# Substitutions in a minibinder against a glycogen-binding domain protein

The target was an AMP-activated protein kinase glycogen-binding domain-containing protein from the PVC group.

Target sequence: MAQKKNNVRRRRVVFEYEADPGSEVYVAGSFNDWKENAKKLKDQDGEGHFKATAMIPLGTHEYKFKVSGKWCIDPNNPNISKNCHGTLNNVLIVE

Starting binder sequence: SQSELEEILQSAYELVETHFNRYGKSKGISVNKVFDILEKKYGKSLDKVGIKDEIKEIIEELENQ

Co-folded model of the target and the binder:
């Protein structure tokens, strides 16, 4: 059976996080099936300004950063949801 | 324009996704190859801004899935 082409509409989204230089920073969310090591942010200048871009499907997503092994809310995004287990995630709306 | 850039990046994502689905992740695809295919698709030069950096991020994202 021929494989169907995916035509999911996506937008470029920028993720940024401030942390100590030498930290390991990843972003995980509904858009990458919560794969905690799949999307690494880079500190290009070594000053602790971690950044990555990703192509995120249209819609509402939840995400969180993993910073040197610890799960952290994006402090610059006040839009937060609480799941049925009491865990906090940021909300990202892509339009 | 920003709308055109978004369409180009959408096309880049689909191209790389199709490549990995067809050939597997063991056979990579270079940034320059994706860029060249996109220039042919749109019939014009795409040298204006750092879309090669965005193409690189797309390739890396899909390799890690």

All structures and outcomes described here were predicted by computation, and none was measured in an experiment.

1. The double substitution K41E and V49L was computed to be neutral, so the starting binder remained the template. Neither binder position, 41 in helix 2 or 49 in a loop, touched the target consistently before or after. Binder Glu57 gained a hydrogen bond to target Thr53, with no evident benefit.

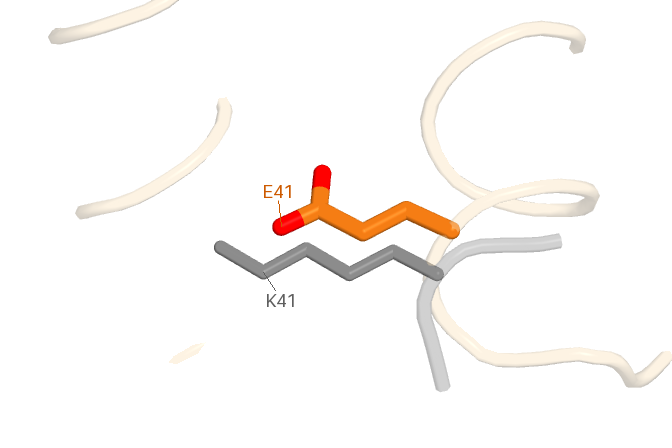
K41E, with the old side chain gray and the new one orange; target residues, blue in close-ups, are too distant to appear here. Each close-up shows one of several predicted models, with close polar atoms joined by dashes; a bond that most other predictions lack is treated as absent in the text.

2. E54T with E60D, both in helix 3, was computed to be strongly favorable, and this mutant became the template. Glu54 had lain against target Arg12 in a salt bridge. Thr54 stayed against that arginine, hydrogen-bonded to it, and also met target Thr53. Asp60 lost the salt bridge from Glu60 to target Lys42. Nearby, binder Glu57 settled against Thr53, while binder Glu61 eased off target Ala54. The shorter threonine may have let the helix sit better on the target strands, although this mutant alone could not separate the two substitutions.

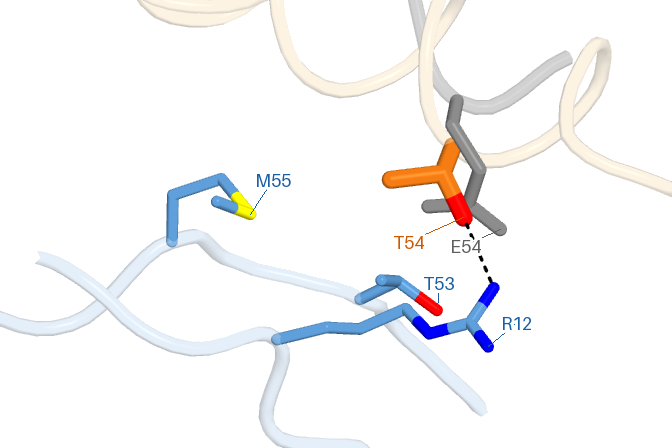
E54T with target Arg12, Thr53 and Met55.

3. Combining Y13I and E17P in helix 1 was computed to be strongly unfavorable. Tyr13 had hydrogen-bonded to target Arg10 and rested its ring against Arg10 and Met55, whereas Glu17 had no lasting contact. The mutant could not be placed reliably on the target. Isoleucine lacks both ring and hydroxyl, and proline disrupts helices, so either could have been responsible.

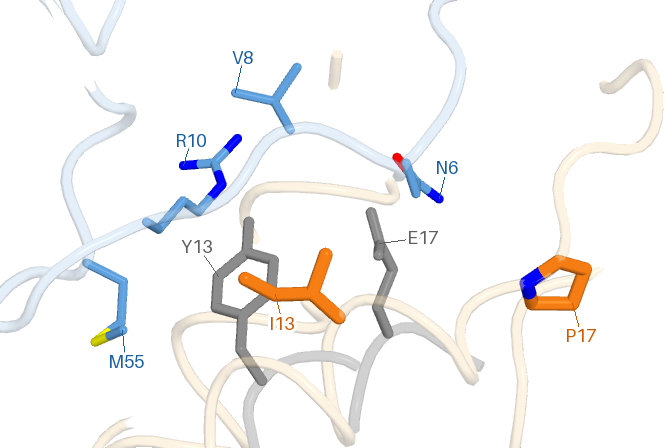
Y13I and E17P with target Asn6, Val8, Arg10 and Met55.

4. The L5N and E57H mutant came out as highly unfavorable, with no dependable binding mode. Leu5 had only grazed target Arg12, but Glu57 had formed a salt bridge with target Lys39 and a hydrogen bond to the backbone of target Thr53. Histidine would not preserve that charge pair, and asparagine may also have weakened helix 1.

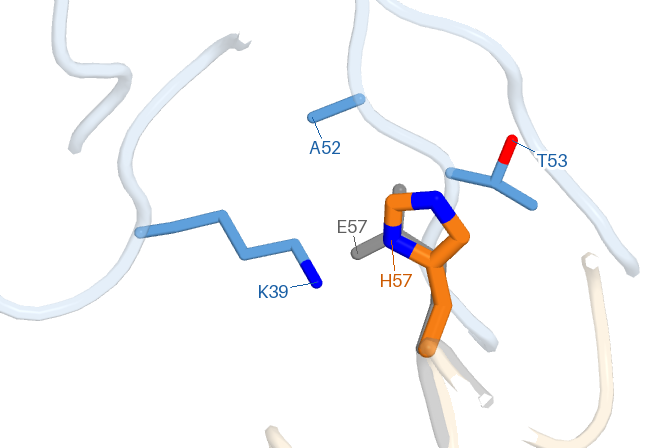
E57H laid onto the template's pose, with target Lys39, Ala52 and Thr53.

5. On its own, G50L was computed to be very unfavorable. Gly50, in the loop before helix 3, had made glancing contact with target Arg12, and with leucine the binder's placement became uncertain. There may have been no room for a side chain, or the loop may have needed the backbone angles that glycine allows.

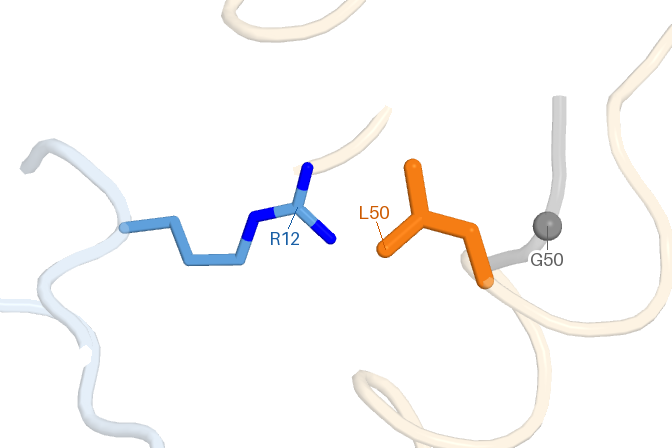
G50L laid onto the template's pose, beside target Arg12.

6. The reversion D60E was predicted to make little difference, and the template kept Asp60. Glu60 recovered the salt bridge to target Lys42 that aspartate had not made, so this pair apparently contributed little. It followed that the gain in mutant 2 came from E54T.

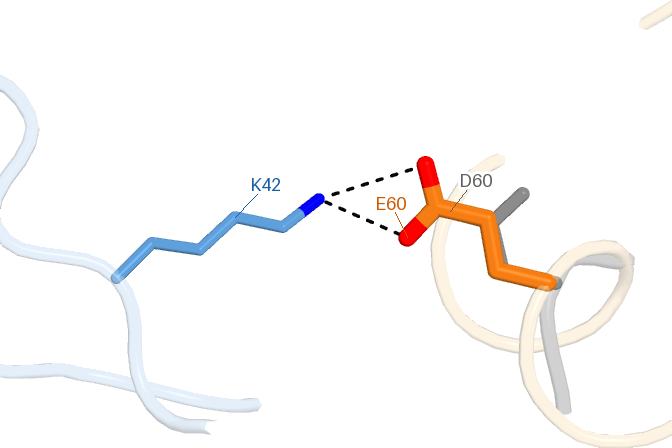
D60E with target Lys42.

7. For Q10D with E57Y, the computed effect was strongly unfavorable. Gln10 had hydrogen-bonded to the backbone of target Val8 and Arg10 and leaned on Arg9. The mutant adopted a different pose, in which Asp10 took over the former partners of Glu57, target Lys39 and Thr53, while Tyr57 lay against Arg9. Removing backbone hydrogen bonds from both helices probably cost the binder its original register.

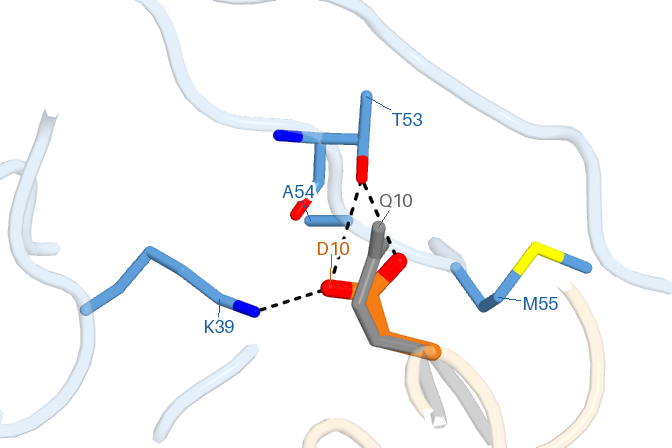
Q10D, with the old binder laid onto the new pose, near target Lys39, Thr53, Ala54 and Met55.

8. L5K together with D60E was computed to be unfavorable. Glu60 again paired with target Lys42, which had been neutral by itself, so the loss pointed to binder Lys5. Where leucine had brushed target Arg12, lysine put a positive charge close to it, presumably causing repulsion.

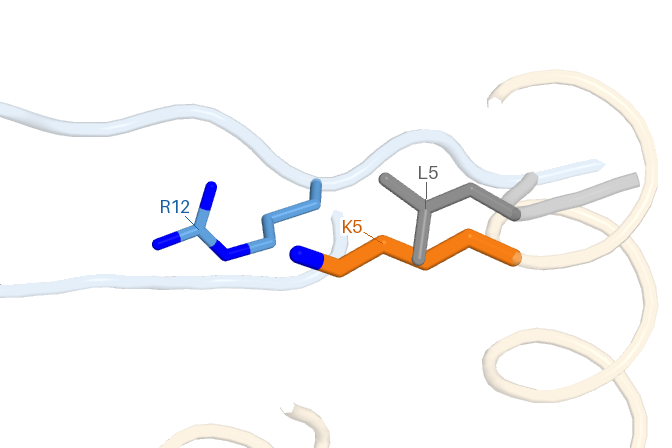
L5K with target Arg12.

9. The single substitution E6I was predicted to be highly unfavorable. Glu6, in helix 1, had lain along target Arg11 and formed a salt bridge with it, and no convincing complex emerged with Ile6. Isoleucine offers nonpolar contact but cannot pair with a guanidinium group, which suggested that the charge mattered here.

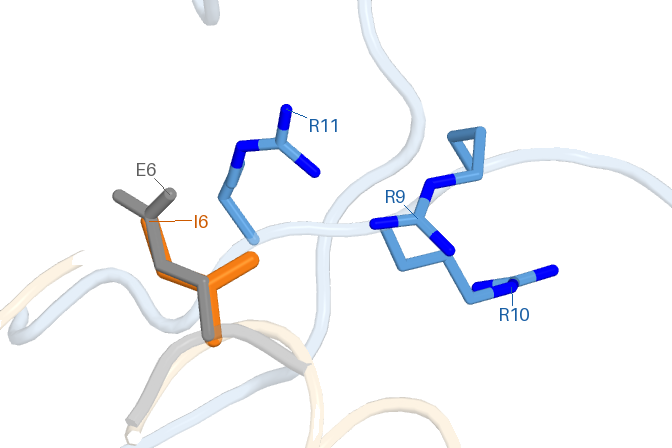
E6I laid onto the template's pose, with target Arg9, Arg10 and Arg11.

10. In helix 3, E57V plus E61F was computed to be strongly unfavorable, leaving the binding mode unresolved. Valine could reproduce neither the salt bridge from Glu57 to target Lys39 nor its hydrogen bond to the Thr53 backbone. Glu61 had only skimmed target Lys39, Ala54 and Met55, and any separate effect of phenylalanine was unknown.

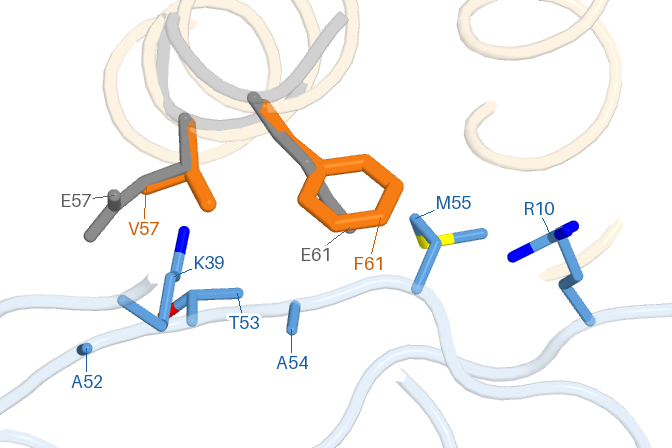
E57V and E61F laid onto the template's pose, with target residues including Lys39, Thr53, Ala54 and Met55.

11. T18D with N21K was computed to be favorable, and both substitutions entered the template. These positions, late in helix 1, made no persistent contact with the target in either version. The contacts therefore did not explain the gain, and neither substitution could be credited separately.

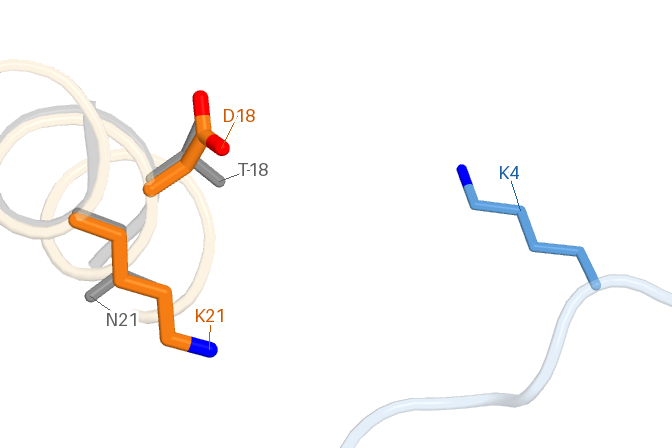
N21K and T18D with target Lys4.

12. The prediction for L9F with Q10I was strongly unfavorable, and the mutant had no well-defined position on the target. Leu9 had nestled against target Arg12 and Met55, where phenylalanine may have been too bulky. Ile10, meanwhile, lacked the amide through which Gln10 held the target backbone at Val8 and Arg10.

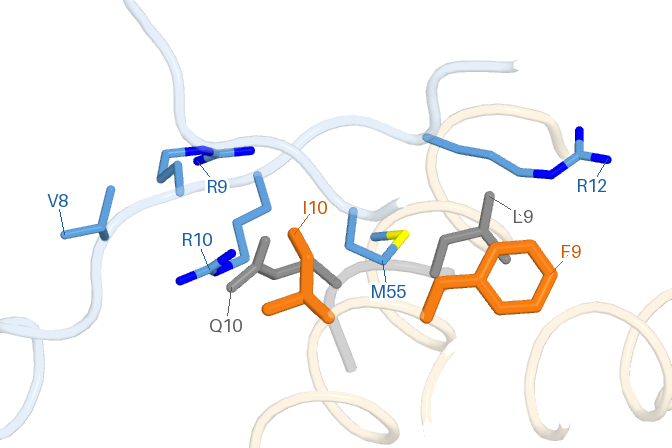
Q10I and L9F with target Val8, Arg9, Arg10, Arg12 and Met55.

13. Pairing E7N with E14R was computed to be very unfavorable. Glu7 had formed a salt bridge with target Arg9, and Glu14 had just reached target Asn7. The mutant gave no trustworthy complex, plausibly because helix 1 lost acidic groups and gained a basic one while facing an arginine-rich stretch.

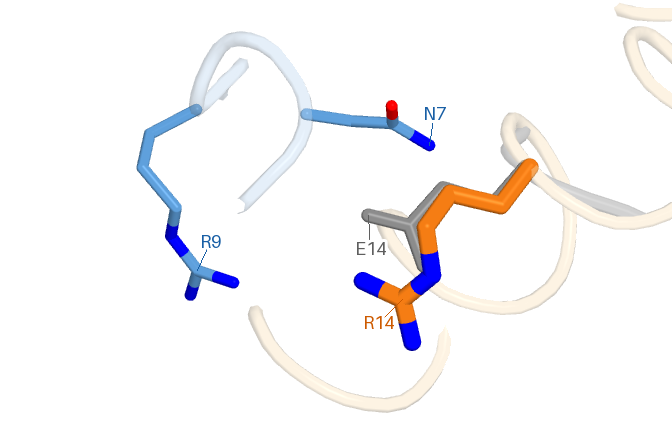
E14R laid onto the template's pose, with target Asn7 and Arg9.

14. L9V alone was computed to be strongly unfavorable, and the binder could no longer be positioned with confidence. Valine is shorter than leucine, branches at the beta carbon and suits helices less well. The contact with target Arg12 and Met55 seemed to need leucine's shape as well as its hydrophobicity.

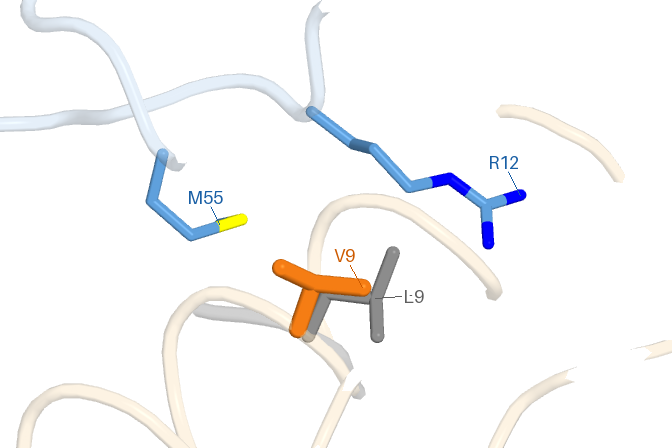
L9V laid onto the template's pose, with target Arg12 and Met55.

15. The mutant carrying E6P and Y13Q came out as highly unfavorable, with no reliable arrangement of the two chains. Proline removed the carboxylate that had paired with target Arg11 and may have distorted helix 1. Glutamine could still form hydrogen bonds, but had no ring to lay against target Arg10 and Met55. Either change might have sufficed.

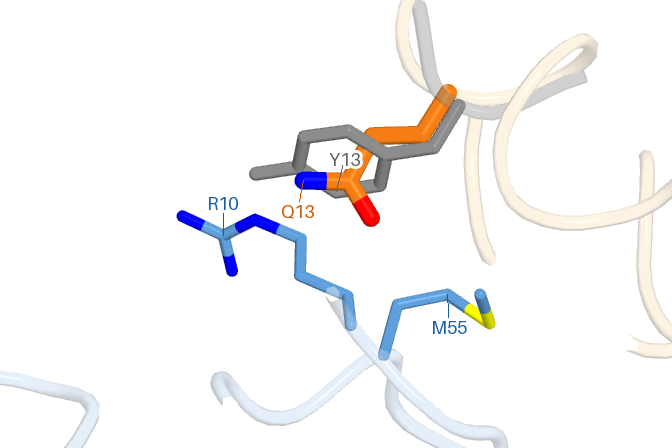
Y13Q laid onto the template's pose, with target Arg10 and Met55.

16. E14Y combined with T54M was computed to be strongly unfavorable. Tyr14 replaced a marginal contact at target Asn7 with a hydrogen bond to the backbone of target Val8. Met54 still lay against target Arg12 but lacked threonine's hydrogen bond. The pose shifted, bringing binder Glu61 and Asn64 against target Ala54 and Ala38, respectively, while binder Leu9 left Arg12 and binder Gln10 lost its bond to Val8. The new contacts apparently did not repay those lost.

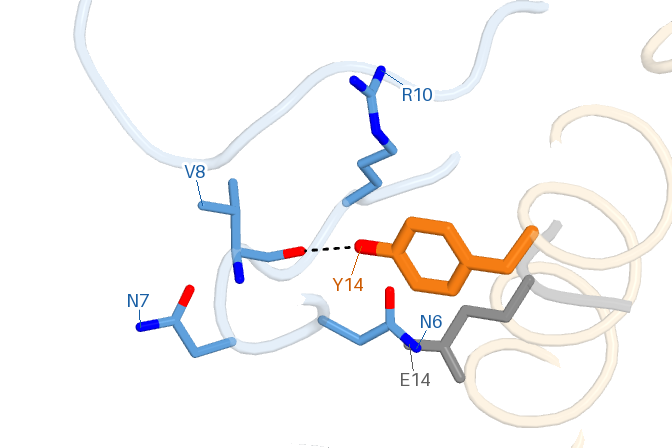
E14Y with target Asn6, Asn7, Val8 and Arg10.

17. With L9I and I55V, the predicted effect was very unfavorable, and no clear binding mode remained. Isoleucine matches leucine in size but branches like valine, consistent with a shape requirement at target Arg12 and Met55. Binder Ile55 had no stable target contact, although shortening it could have disturbed the binder's own packing.

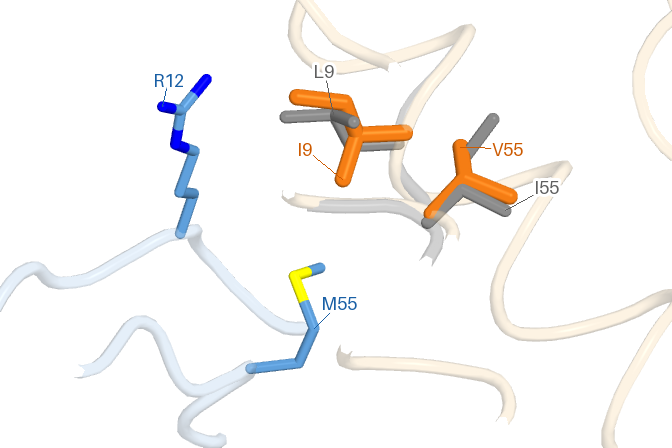
L9I and I55V with target Arg12 and Met55.

18. By itself, E14R was computed to be strongly unfavorable, leaving the complex poorly defined. It could thus have accounted for mutant 13 without E7N. The faint contact between Glu14 and target Asn7 hardly explained so large an effect; more likely, the nearby basic segment of the target favored a negative charge here.

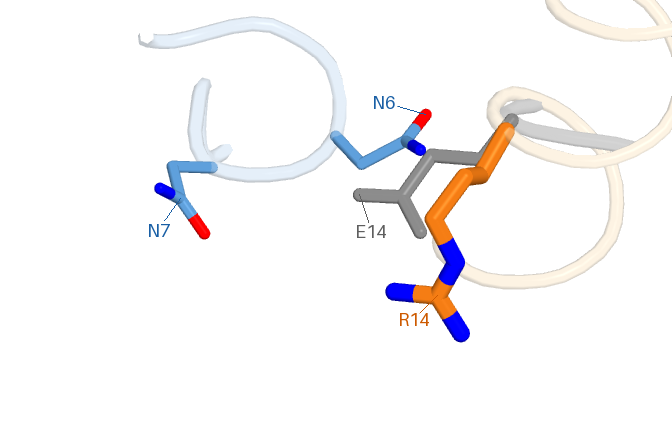
E14R with target Asn6 and Asn7.

19. E61D was computed to be favorable and was carried into the template. Glu61 had made only light contact with target Lys39, Ala54 and Met55, whereas Asp61 sat against Lys39 and formed a salt bridge. The shorter side chain probably placed its carboxylate better for this lysine, which also remained paired with binder Glu57.

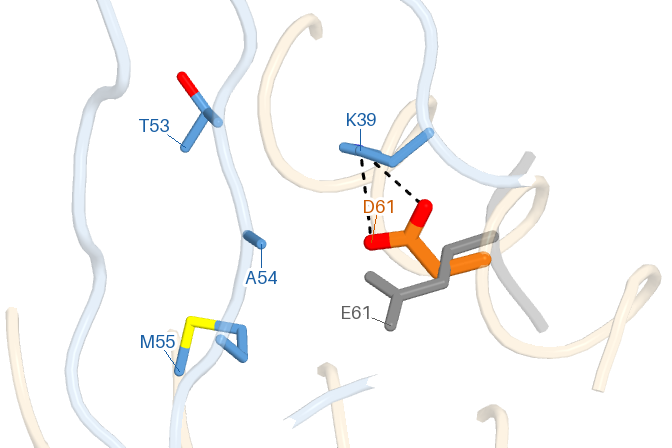
E61D with target Lys39, Thr53, Ala54 and Met55.

The best design of the series was mutant 19, carrying T18D, N21K, E54T, E60D and E61D. It was computed to be far more favorable than the starting binder, with a confidently modelled interface, even though binder Lys21 lay near the like charge of target Lys5.

Final binder sequence: SQSELEEILQSAYELVEDHFKRYGKSKGISVNKVFDILEKKYGKSLDKVGIKDTIKEIIDDLENQ

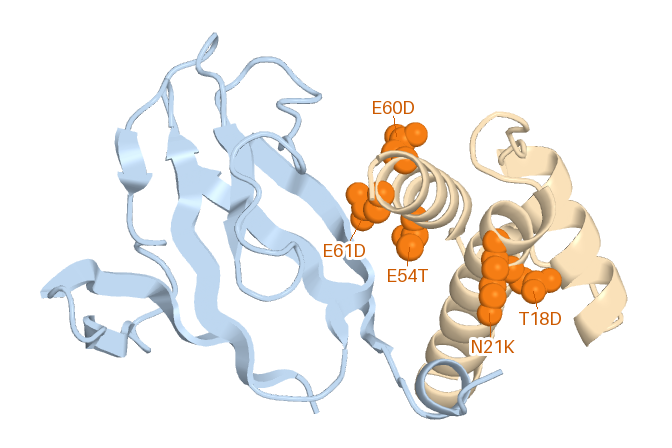
The final complex, with the target pale blue, the binder pale orange and side chains that differ from the start as orange spheres.

Overall, the predictions favored a binder that met this basic surface with well-placed acids around a small hydrophobic contact. On helix 1, that meant Glu6 and Glu7 opposite target Arg11 and Arg9, the Gln10 amide on the target backbone, and Glu14 retained at the edge. Binder Leu9, Tyr13 and Ile58 covered target Met55, with leucine preferred at position 9. On helix 3, the predictions favored small, hydrogen-bonding Thr54 at target Arg12, Glu57 linking target Lys39 to the Thr53 backbone, and Asp61 also at Lys39, while either acid served at position 60. The case for Glu7, Gln10, Tyr13 and Glu57 rested on contacts and double mutants, and that for Ile58 on contacts alone. The predictions disfavored positive charge at binder positions 5 and 14, a hydrophobic replacement for Glu6, a beta-branched residue at 9, and bulk in place of Gly50.